Side-chain swaps in a nanobody against the Obg OCT domain

The target was the OCT domain of the GTPase Obg from Ureaplasma urealyticum serovar 10.

Target sequence: TPKNKELDKTIKIVKVDDHFFEVFGEYLKYWVHRIPLKTQDNLIRFNQKLQSINFNQQLLQAGAIAGDSIKIYDITLEFEE

Starting nanobody (VHH) binder, numbered sequentially along the chain: EVQLVESGGGLVQPGGSLRLSCAASGFTSKIRRVGWFRQAPGQEREFVALIRIKRGTTDYEDSAKGRFTISRDNAKNTVYLQMNSLKPEDTGVYFCAAVDVPFGPSDRWDYWGQGTQVTVSS

Computed backbone of the complex, before any changes:
Amino acid sequence: TPKNKELDKTIKIVKVDDHFFEVFGEYLKYWVHRIPLKTQDNLIRFNQKLQSINFNQQLLQAGAIAGDSIKIYDITLEFEE
Amino acid sequence: EVQLVESGGGLVQPGGSLRLSCAASGFTSKIRRVGWFRQAPGQEREFVALIRIKRGTTDYEDSAKGRFTISRDNAKNTVYLQMNSLKPEDTGVYFCAAVDVPFGPSDRWDYWGQGTQVTVSS
């Protein structure tokens, strides 16, 4: 069975302020709207989606440090290394 | 899962010192941030200090700066709060809390201890 077209996993990271980054991308937009972060299970599930694209490493390379705010469309998260 | 147990509370005169301990057990390798909070009777729980485990960076509420020091001993899975120059306003139940996800809301704390009483009075 042929696979469905995969979401584009590339992201764009914009440093808005010393401690504030915005992140854009089709993969993240898709999952942000489908995994509400009201439960620990969903928070873990969303973190697994971020891990699948090496999100931690990409933020570090963009100059983020622990404690910085990361805006992903409708949500803002705090980065912990 | 993670369990947190506080200790080191007690009765102390103004100007005195106490060292609180937050001992962690369970899946402790995933802990990324530990914080201390305090709650006076009839008040909401207030942030006191935090430490981020990987790099050891810290943050403090304004009244704690210069008086309190948060630190860690990773070998013992324990975080300390050294409290100096204590004031009656510091009286309350002190709780430790922890986070085990790399990305989450800034005010989210996943695990909490039961608390240890600190009383500062003459």

All structures and effects came from comparing predicted complexes, and none was measured.

1. What the binder's CDR3 swap Gly104Lys produced was weaker predicted binding than the starting design. Lysine kept the backbone hydrogen bond with target Glu78 and reached target Leu43, but packing against target Glu78 and Glu81 was lost elsewhere. A long, charged side chain may have been a poor neighbour for the nonpolar leucine. Glycine was retained.

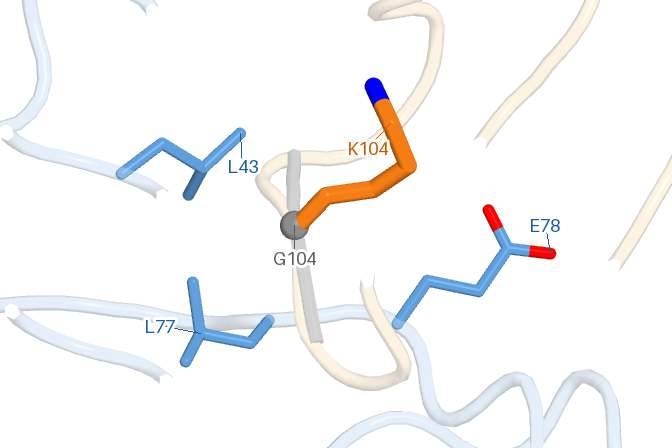
Gly104Lys, with the old side chain in gray, the new one in orange, and target Leu43, Leu77 and Glu78 in blue. Each close-up shows one of several predicted models, with close polar atoms joined by dashes; the text counts only contacts that most of the models share.

2. Arg55Gly in the binder's CDR2 brought predicted binding down against the best design so far, still the starting sequence. Arginine had lain against target Glu81 and formed a salt bridge with it, whereas glycine made no lasting contact. A new salt bridge from binder Lys54 to the same glutamate apparently did not compensate, and the swap was dropped.

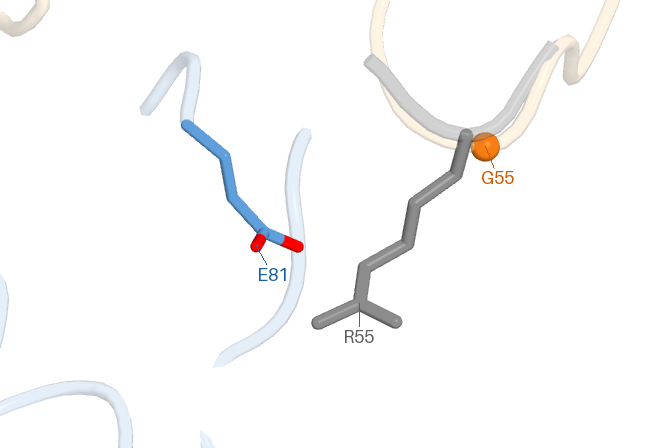
Arg55Gly, shown with target Glu81.

3. The CDR3 swap Phe103His greatly weakened modelled binding and was discarded. Phenylalanine had nestled among target Leu50, Phe55, Asn56, Leu59, Leu77 and Phe79, with its backbone hydrogen-bonded to target Asn47. The histidine variant could not be placed reliably, suggesting that a smaller, more polar ring suited this largely hydrophobic pocket poorly.

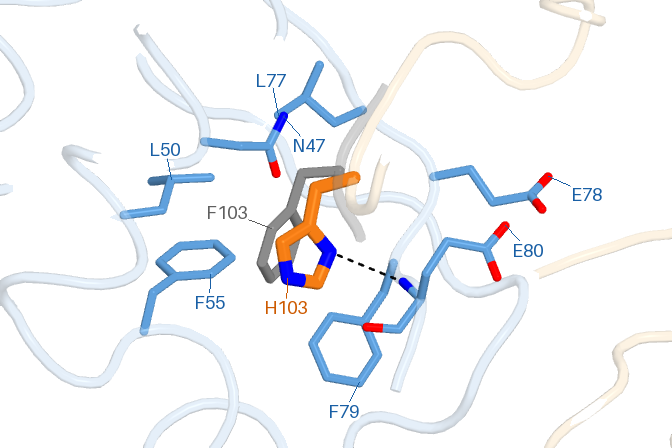
Phe103His among target residues including Asn47, Leu50, Phe55, Leu77 and Phe79.

4. What Lys54Asn in CDR2 yielded was lower predicted affinity. Asparagine replaced lysine's packing against target Glu81 with a hydrogen bond, while binder Arg55 and Pro102 lost their packing against target Glu81 and Asn47, respectively. These losses may have outweighed the new bond, and lysine stayed.

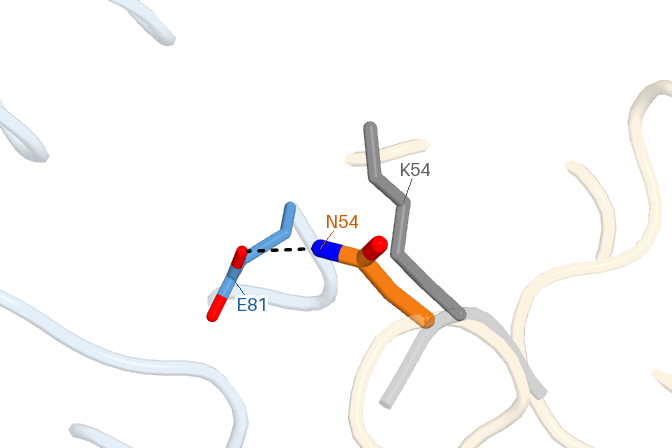
Lys54Asn beside target Glu81.

5. Asp100Gln with Phe103Tyr, both in CDR3, sent predicted binding far below the best design so far. Binder Asp100 had only grazed target Gln40, whereas Phe103 had occupied the pocket, where tyrosine's hydroxyl could have been costly to bury. The variant gave no dependable structure, however, and neither swap was tested alone. Both were dropped.

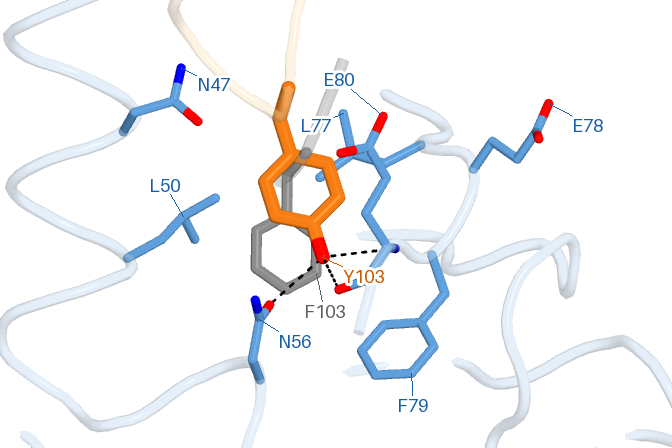
Phe103Tyr with target residues including Asn47, Leu50, Asn56, Leu77 and Phe79.

6. The CDR2 swap Arg52Tyr left computed binding about as it was. Arginine had touched target Ala66 and formed salt bridges with Glu78 and Glu80. With tyrosine the binder docked differently, setting the ring against target Phe20, Ser69 and Thr76, so the tie did not show that the salt bridges were dispensable in the original arrangement. Arginine was kept.

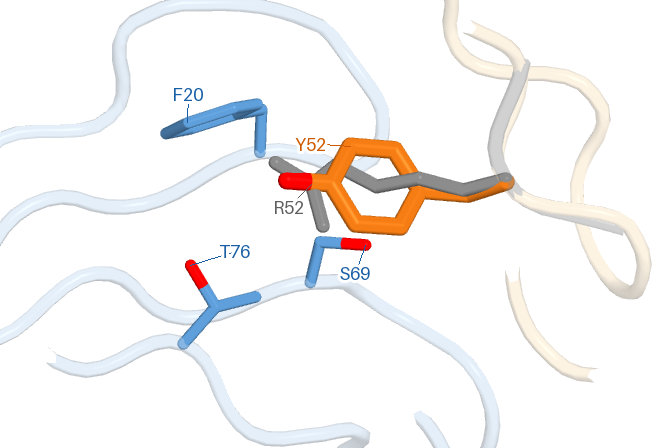
Arg52Tyr with target Phe20, Ser69 and Thr76, the old binder laid onto the new pose.

7. What Phe103Gln in CDR3 produced was probably weaker predicted binding. The binder shifted, and glutamine hydrogen-bonded to target Asn47, Asn56 and the Glu80 backbone while giving up the ring's hydrophobic contacts. Polar bonds seemed an incomplete substitute for filling the pocket, and phenylalanine remained.

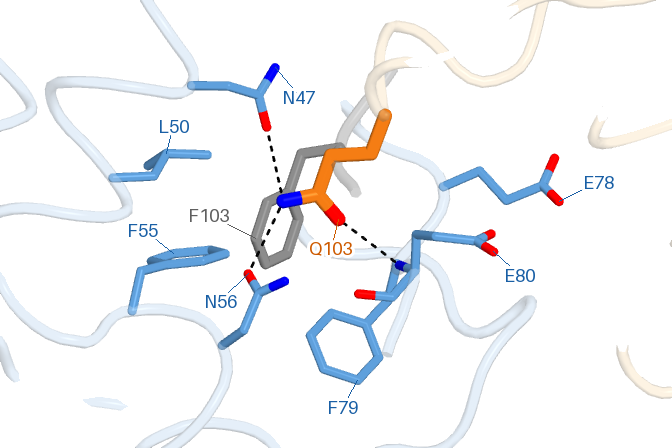
Phe103Gln with target residues including Asn47, Phe55, Asn56 and Glu80.

8. Gly104Val in CDR3 raised predicted binding, and this variant became the best design so far. Valine preserved the backbone hydrogen bond with target Glu78 without adding contacts of its own. Binder Pro105 gained packing against target Leu77, binder Arg108 moved its hydrogen bond from target Gln40 to the Leu37 backbone, and binder Tyr111 bonded to Gln40 instead. A nonpolar residue less flexible than glycine may have steadied the loop.

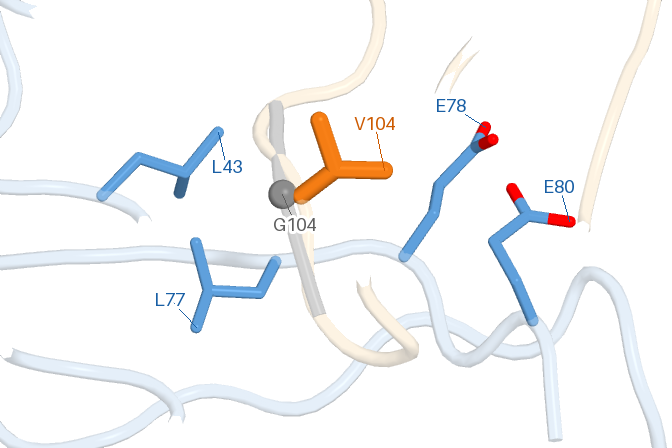
Gly104Val with target Leu43, Leu77, Glu78 and Glu80.

9. The CDR3 swap Ser106Lys slightly strengthened modelled binding and was carried forward. Lysine rested against target Glu78, as serine had, so the contacts did not explain the gain. A positive charge near this acidic stretch may have helped, although no salt bridge appeared.

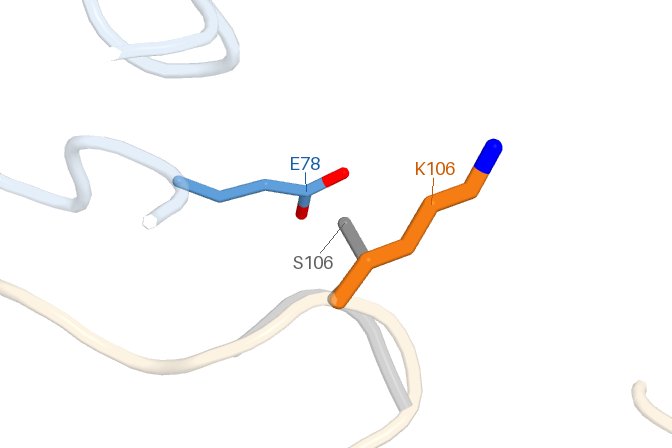
Ser106Lys beside target Glu78.

10. What Val101Leu and Arg108Tyr in CDR3 jointly produced was slightly tighter predicted binding, and both were kept. Leucine touched target Leu43, Ile44 and Asn47, like valine before it. Tyrosine stayed against target Leu43 but lacked arginine's hydrogen bonds to the target backbone at Leu37 and Thr39. Binder Pro102 and Val104 gained packing against target Asn47 and Leu43, respectively, and binder Asp110 bonded to target Gln40. A snugger fit along this helix was plausible, but neither swap could be credited alone.

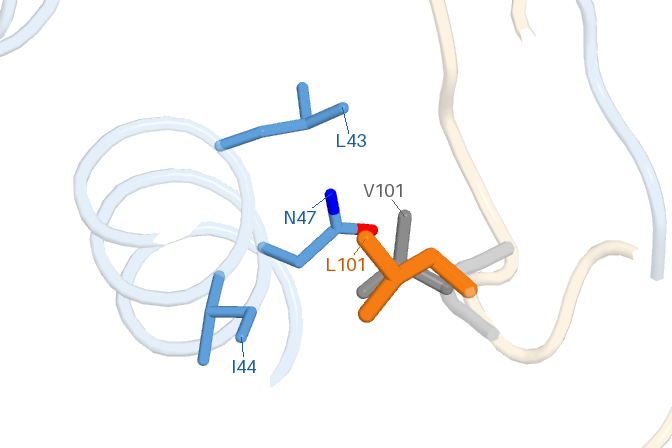
Val101Leu with target Leu43, Ile44 and Asn47.

11. Val104Leu in CDR3 held predicted binding roughly level with the best design so far. The backbone hydrogen bond with target Glu78 persisted, but leucine lost valine's contact with target Leu43. The larger nonpolar side chain appeared tolerated without offering an advantage, and valine stayed.

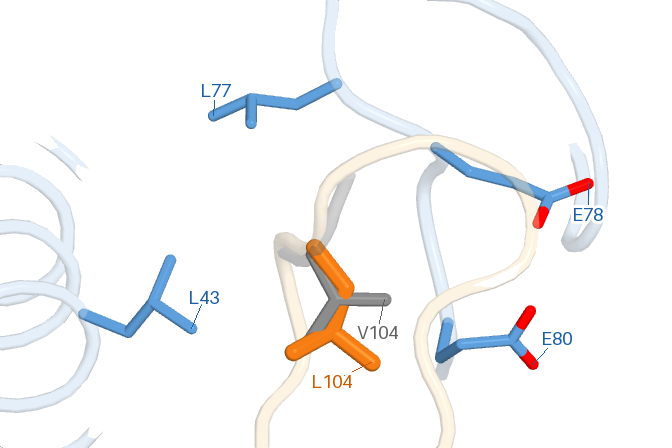
Val104Leu with target Leu43, Leu77, Glu78 and Glu80.

12. The paired swaps Lys54Ser in CDR2 and Asp110Ala in CDR3 strengthened computed binding, and both were adopted. Serine settled against target Glu81, which lysine had by then only brushed, while alanine gave up aspartate's hydrogen bond to target Gln40. Binder Arg52 and Arg55 gained contacts with target Gly67 and Ile65, respectively. The smaller serine may have let CDR2 sit closer, or removing a negative charge may have suited the acidic site; the variant did not separate these possibilities.

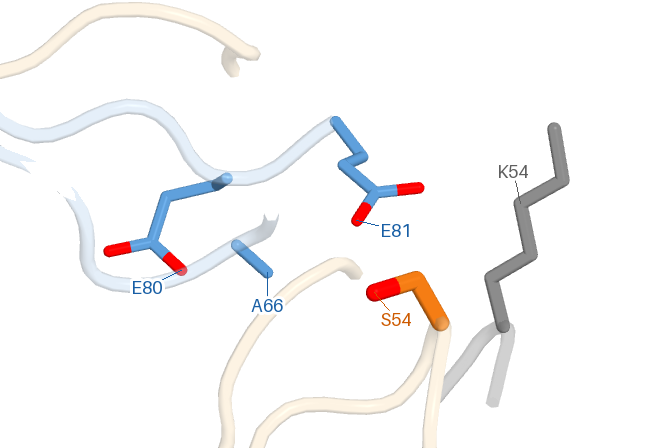
Lys54Ser with target Ala66, Glu80 and Glu81.

13. What Arg55His in CDR2 and Tyr108Val in CDR3 gave was weaker predicted binding. Histidine exchanged the salt bridge with target Glu81 for a hydrogen bond and lost contact with target Ile65. Valine scarcely reached target Leu43, where tyrosine had packed, and binder Arg52 lost its salt bridge with target Glu80. Reduced charge pairing and poorer packing could each have contributed, and neither swap was kept.

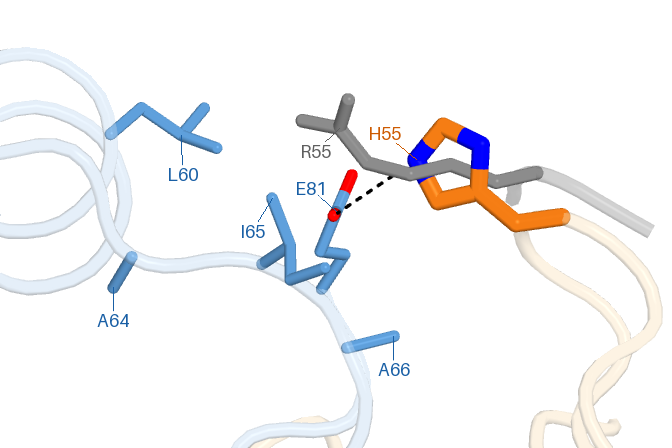
Arg55His with target residues including Ile65, Ala66 and Glu81.

14. Phe103Ser with Pro105Val in CDR3 took predicted binding far below the best design so far. Serine kept the backbone hydrogen bond to target Asn47 but, of the pocket's hydrophobic residues, touched only Leu77. Valine met target Leu37 instead of proline's partners, Leu43 and Leu77. An emptied pocket would fit the earlier results at position 103, though losing the rigid proline may also have mattered. Both swaps were discarded.

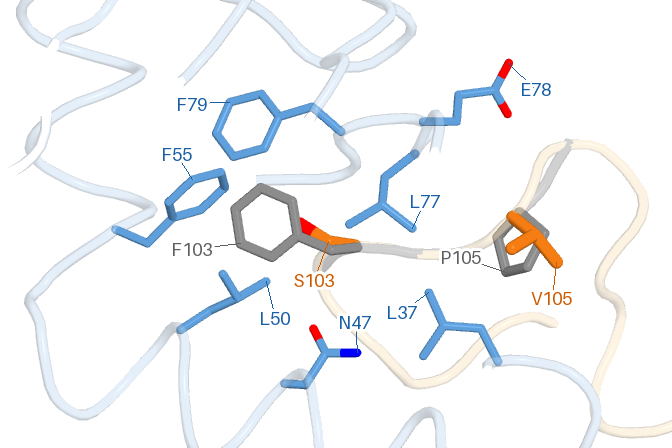
Phe103Ser and Pro105Val with target residues including Leu37, Asn47, Phe55, Leu77 and Phe79.

The best design overall was variant 12, which carried Lys54Ser, Val101Leu, Gly104Val, Ser106Lys, Arg108Tyr and Asp110Ala. Its interface was modelled with confidence, and its predicted binding was far stronger than that of the starting design.

Final sequence: EVQLVESGGGLVQPGGSLRLSCAASGFTSKIRRVGWFRQAPGQEREFVALIRISRGTTDYEDSAKGRFTISRDNAKNTVYLQMNSLKPEDTGVYFCAAVDLPFVPKDYWAYWGQGTQVTVSS

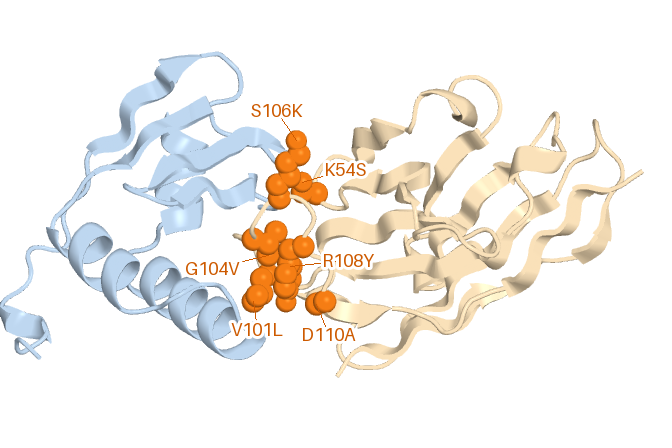
The whole final complex, with the target in pale blue, the binder in pale orange and the side chains that differ from the start as orange spheres.

The predictions favored, above all, phenylalanine at binder position 103, in the pocket lined by target Leu50, Phe55, Leu59, Leu77 and Phe79. On either side, binder Pro102 and Val104 made backbone hydrogen bonds with target Glu80 and Glu78, with valine or leucine preferred at 104. Binder Leu101, Val104, Pro105 and Tyr108 supplied nonpolar or aromatic cover for target Leu43. The target's acidic Glu78, Glu80 and Glu81 were met by positive side chains, namely binder Arg32, Arg33, Arg52, Arg55 and Lys106, although the first two were never varied. Small, neutral residues at binder positions 54 and 110 were favored as a pair. The predictions argued against smaller or more polar residues at 103, lysine at 104, asparagine at 54 and giving up the arginine at 55.